Biochemist: The target is a bacterial Fido domain-containing protein: MVAIRRDFAAPMTATMLFDWHRMLMRGNARITAGAWRAHAEPMQVVSGPIGRETVHFEAPPSAAVPAMMDTFIDWFNATAPQGATPIKQAPVRSALAHLYFETVHPFEDGNGRIGRAISEKALSQGLGRPGLLSLSKAIEADRDAYYDALNFAQRTNEVDNVQDLSHI

The starting nanobody, numbered sequentially along its chain, is: EVQLVESGGGLVQPGGSLRLSCAASDYTFSYSSFGWYRQAPGKGREFVAAISSSGNTYYADSVKGRFTISRDNSKNTVYLQMNSLRAEDTAVYYCAANSYYDPTKTYWGQGTQVTVSS

Where do they meet?

Structural biologist: On a mostly helical surface. The binder's CDR2 lies against target Pro66, Ala67, Asp70, Thr71 and Asp74, while CDR3 reaches target residues including Phe57, Met68 and Tyr100. The structures and binding changes here are all computed, not measured.

Biochemist: The first step changes binder serine 33 to asparagine and serine 54 to aspartate. Predicted gain, loss, or wash?

Structural biologist: A large loss, with no reliable pose. Ser33, in CDR1, rests on target Ala67, and Ser54, in CDR2, grazes target Asp74. Crowding at 33 or charge repulsion at 54 could be responsible.

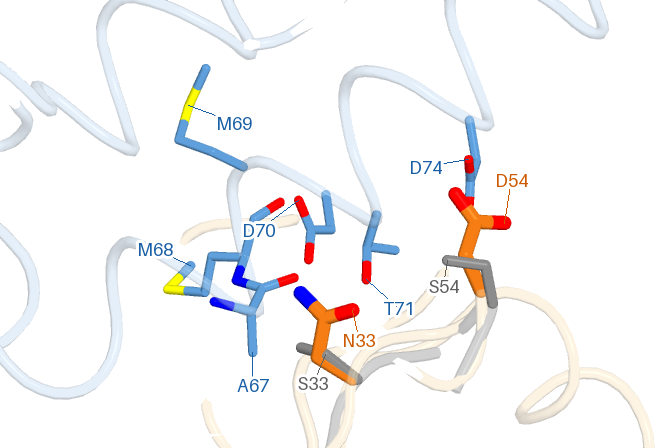
Serine 33 to asparagine and serine 54 to aspartate, overlaid on the earlier pose, with old side chains gray, new ones orange and target residues, including Ala67 and Asp74, blue. The close-ups each come from a single predicted structure, whose polar contacts are dashed; some don't hold up in repeat predictions, and the text doesn't count them.

Biochemist: Does serine 52 to tyrosine damage predicted binding?

Structural biologist: It does, badly. This CDR2 serine sits against target Ala67 and Asp70. The variant finds no convincing pose, perhaps because a ring won't fit.

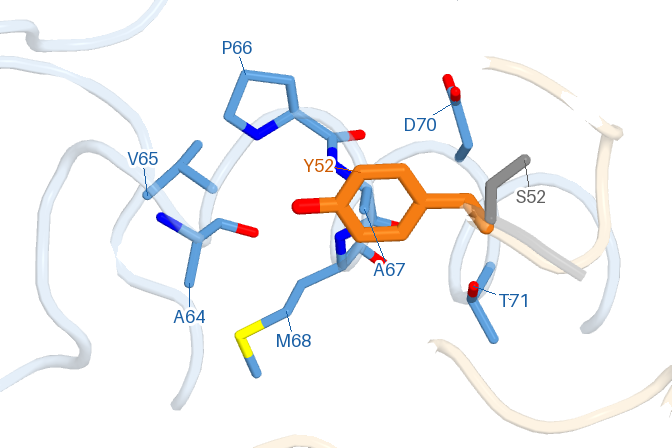
Serine 52 to tyrosine, overlaid on the earlier pose near target Ala67 and Asp70.

Biochemist: And serine 52 to arginine: is modelled binding up, down, or flat?

Structural biologist: Far down, again without a dependable pose. Arginine could in principle pair with target Asp70, so size seems to matter more than charge here.

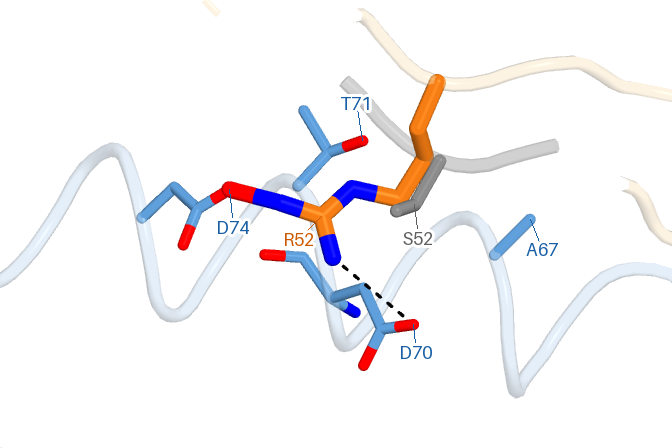
Serine 52 to arginine near target Ala67 and Asp70.

Biochemist: Say whether tyrosine 58 to leucine raises predicted binding.

Structural biologist: It lowers it sharply, leaving the pose uncertain. This CDR2 tyrosine covers target Pro66, Ala67 and Asp70 and hydrogen-bonds to that aspartate. Leucine has neither the flat ring nor the hydroxyl.

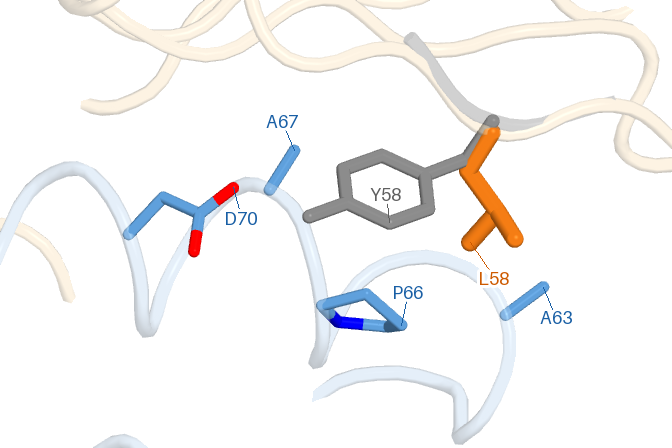
Tyrosine 58 to leucine, overlaid on the earlier pose near target Pro66, Ala67 and Asp70.

Biochemist: Is serine 33 to aspartate a predicted improvement?

Structural biologist: No, a severe regression, with no settled pose. A larger, charged group probably sits poorly against the methyl of target Ala67.

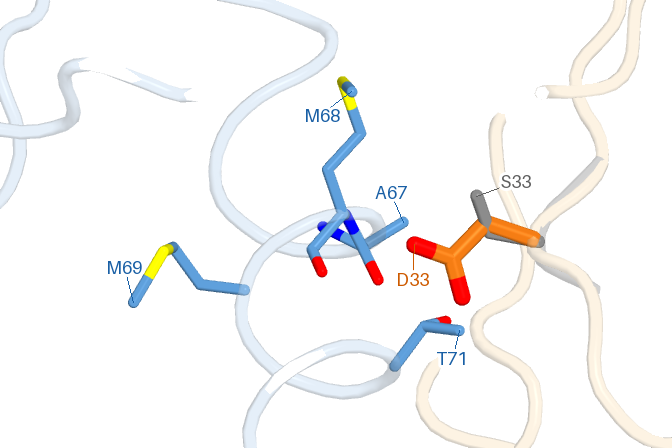
Serine 33 to aspartate, overlaid on the earlier pose near target Ala67 and Thr71.

Biochemist: Does asparagine 98 to histidine strengthen or weaken the modelled complex?

Structural biologist: It strengthens it, giving a new running best. Both residues touch target Met68 from CDR3, but a ring may suit methionine better. Binder Tyr31 also gains contacts with target Asp74, Trp75 and Ala78, so the benefit may be partly indirect.

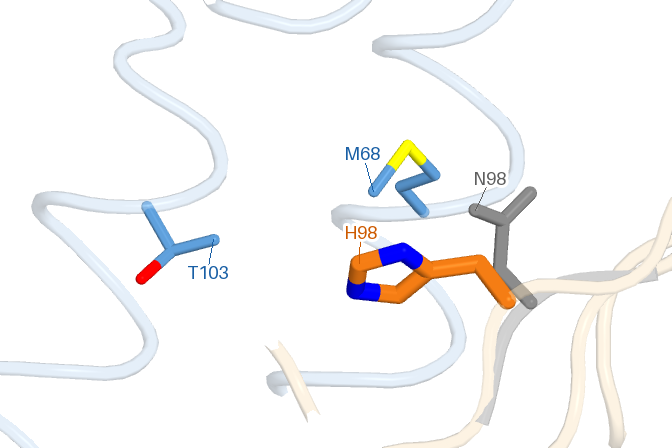
Asparagine 98 to histidine near target Met68 and Thr103.

Biochemist: Keeping His98, try serine 54 to tyrosine. Computed gain, loss, or wash?

Structural biologist: A heavy loss. In the running best, Ser54 hydrogen-bonds to target Asp74. Tyrosine only leans on Asp70 and Asp74, and the binder shifts, losing Ser53's bond to Asp74 and Ser33's contact with Ala67. The rigid ring may dislodge the loop.

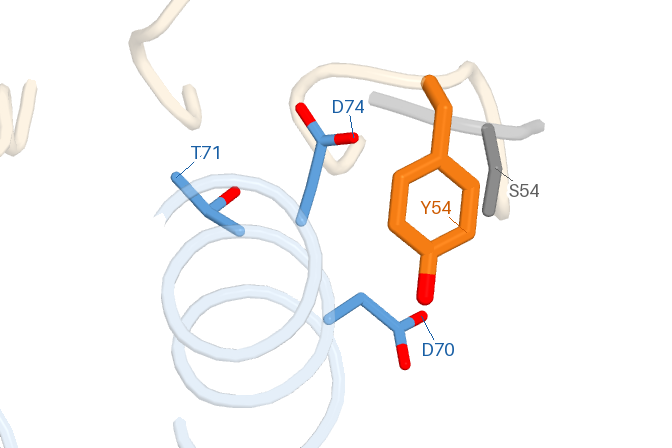
Serine 54 to tyrosine near target Asp70 and Asp74.

Biochemist: Is alanine 50 to proline expected to harm binding?

Structural biologist: Yes, greatly, and no credible pose emerges. Ala50, at the start of CDR2, only brushes target Ala67, so contacts explain little. Proline may distort the backbone supporting the loop.

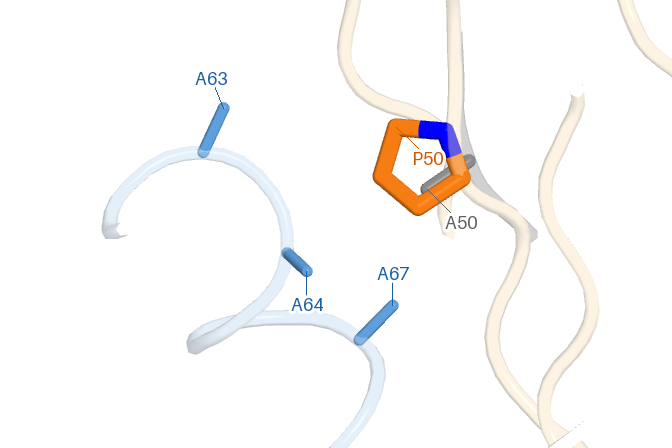
Alanine 50 to proline near target Ala63, Ala64 and Ala67.

Biochemist: Serine 33 to asparagine with serine 52 to lysine: predicted up, down, or flat?

Structural biologist: Steeply down, with no trustworthy pose. Both serines touch target Ala67, and enlarging either could crowd it, but this step can't separate them.

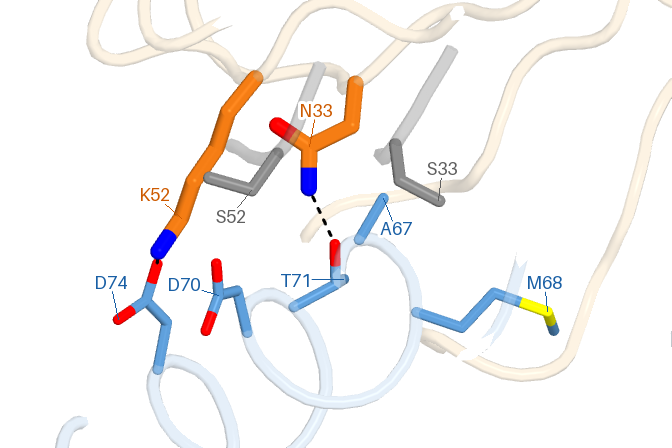
Serine 52 to lysine and serine 33 to asparagine near target Ala67 and Asp70.

Biochemist: Does serine 33 to histidine raise modelled binding?

Structural biologist: No, it lowers it a great deal. Histidine reaches target Met68 and Thr71 as well as Ala67, but the binder moves and its Tyr31 leaves target Asp74, Trp75 and Ala78. Extra local contact apparently costs the wider fit.

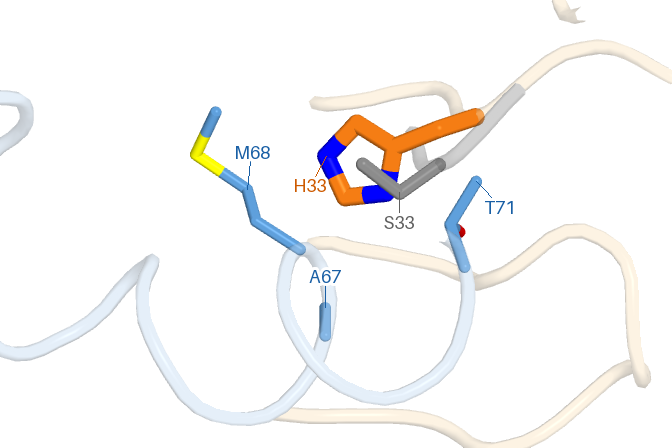
Serine 33 to histidine near target Ala67, Met68 and Thr71.

Biochemist: Is serine 54 to arginine an improvement in predicted binding?

Structural biologist: No, a regression. Arginine trades serine's hydrogen bond for salt bridges to target Asp70 and Asp74. However, the pose shifts, pulling binder Tyr31 off target Asp74 and Trp75, and Ser33 off Ala67. That seems to outweigh the charge pairing.

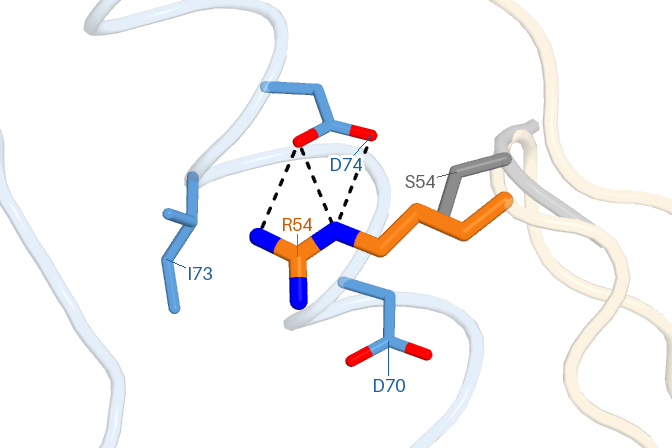
Serine 54 to arginine near target Asp70 and Asp74.

Biochemist: Does serine 33 to glutamine strengthen or weaken the computed complex?

Structural biologist: It weakens it. Glutamine touches target Thr71 instead of Ala67, and binder Tyr31 loses its contacts as the pose moves. Flexibility may make it less disruptive than histidine, but the space seems sized for serine.

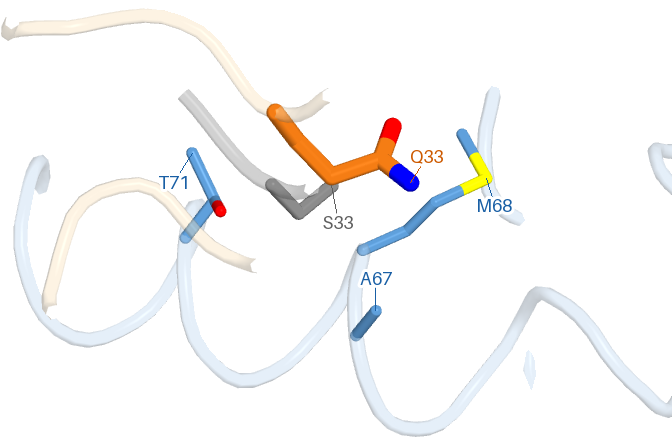
Serine 33 to glutamine near target Ala67, Met68 and Thr71.

Biochemist: Tyrosine 31 to phenylalanine: predicted gain, loss, or wash?

Structural biologist: A gain, and the new running best. Either ring lies on target Asp74, Trp75 and Ala78, so the contacts don't explain it. Possibly this partly hydrophobic patch prefers a CDR1 ring without a hydroxyl.

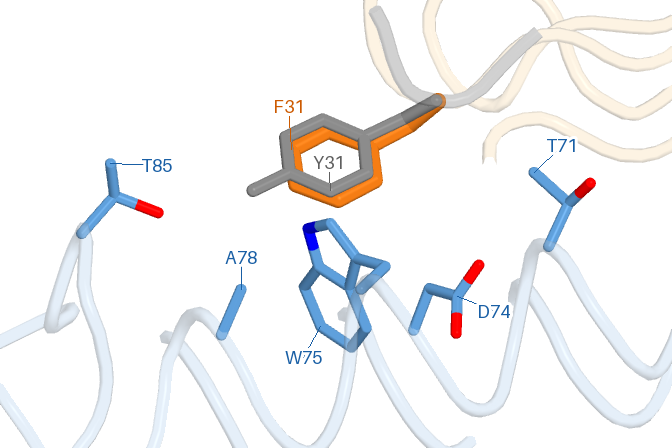
Tyrosine 31 to phenylalanine near target Asp74, Trp75 and Ala78.

Biochemist: With Phe31 and His98 in place, does serine 54 to lysine damage modelled binding?

Structural biologist: It doesn't; binding is about level, so Ser54 stays. Its side-chain and backbone hydrogen bonds to target Asp74 give way to simple packing. Binder Ser52 gains a bond to target Asp70 while Tyr58 loses one. Unlike tyrosine and arginine, lysine leaves the pose intact, which may be why it is tolerated.

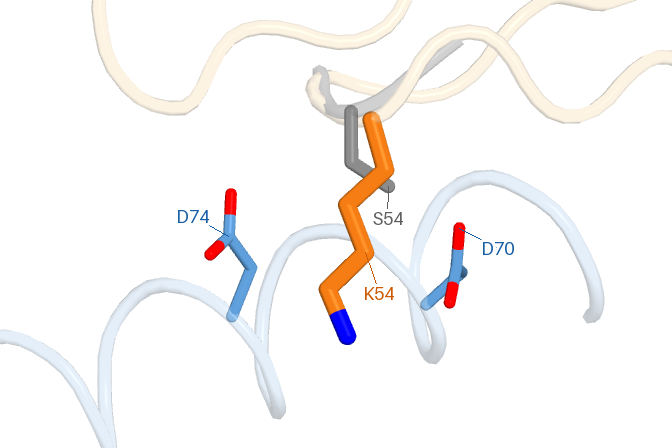
Serine 54 to lysine near target Asp70 and Asp74.

Biochemist: Serine 53 to glycine with tyrosine 58 to arginine: is expected binding up, down, or flat?

Structural biologist: Far down. Ser53 hydrogen-bonds to target Thr71 and Asp74, whereas glycine makes only a backbone bond to Asp74. Arg58 forms a salt bridge with target Asp70 but gives up Ala67. The pose shifts, and binder Phe31 loses target Asp74 and Ala78. Either mutation could be responsible.

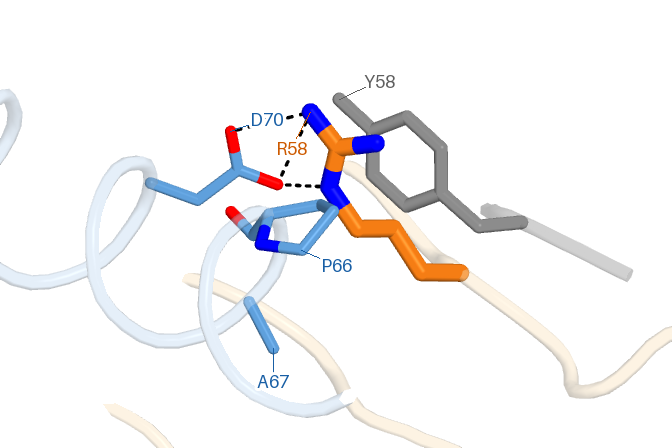
Tyrosine 58 to arginine near target Pro66, Ala67 and Asp70.

Biochemist: Say whether serine 30 to arginine, with binder tyrosine 100 to arginine, raises predicted binding.

Structural biologist: It does, and both are kept. Ser30 in CDR1 has no consistent contact, whereas Arg30 forms a salt bridge with target Asp74. In CDR3, Arg100 still lies against the target's own Tyr100, though a backbone hydrogen bond to it disappears. The salt bridge is a plausible cause, but neither mutation is tested alone.

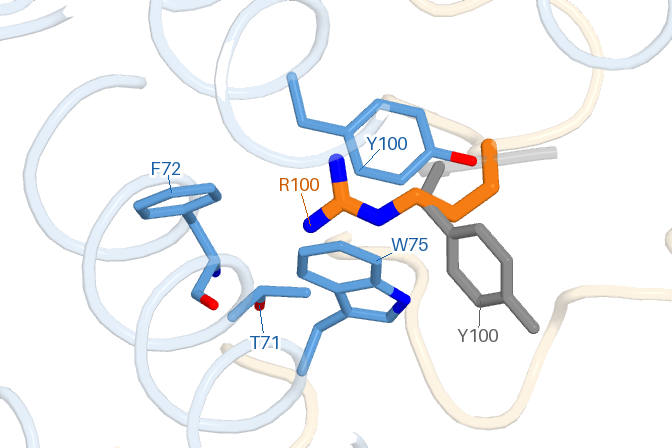
Binder tyrosine 100 to arginine near target Trp75 and Tyr100.

Biochemist: Which design is best overall?

Structural biologist: That one, with Arg30, Phe31, His98 and Arg100. Its interface is confidently modelled, and it is predicted to bind far better than the start. Its sequence is: EVQLVESGGGLVQPGGSLRLSCAASDYTFRFSSFGWYRQAPGKGREFVAAISSSGNTYYADSVKGRFTISRDNSKNTVYLQMNSLRAEDTAVYYCAAHSRYDPTKTYWGQGTQVTVSS

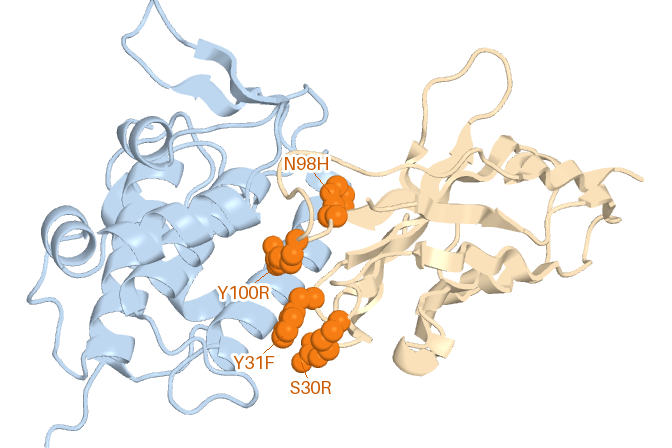
The final complex, with the target pale blue, the binder pale orange and side chains that differ from the start as orange spheres.

Biochemist: What does this target want from a binder?

Structural biologist: The predictions favor a snug centre, with small serines at binder positions 33 and 52 against target Ala67. Around it, Ser53, Ser54, Asn56 and Tyr58 supply hydrogen bonds to target Asp70, Thr71 and Asp74, with Tyr58's ring also covering Pro66 and Ala67.

Farther out, they favor phenylalanine at 31 by target Trp75 and Ala78, and histidine at 98 on target Met68. Binder Pro103 and Thr104 extend the packing to target Tyr100 and Phe57. Arginines at 30 and 100 help as a pair, with Arg30 reaching target Asp74.

They argue against bulk at 33 or 52, proline at 50, leucine at 58, and tyrosine or arginine at 54. Even a salt bridge to these aspartates appears worthwhile only when the rest of the binder stays in place.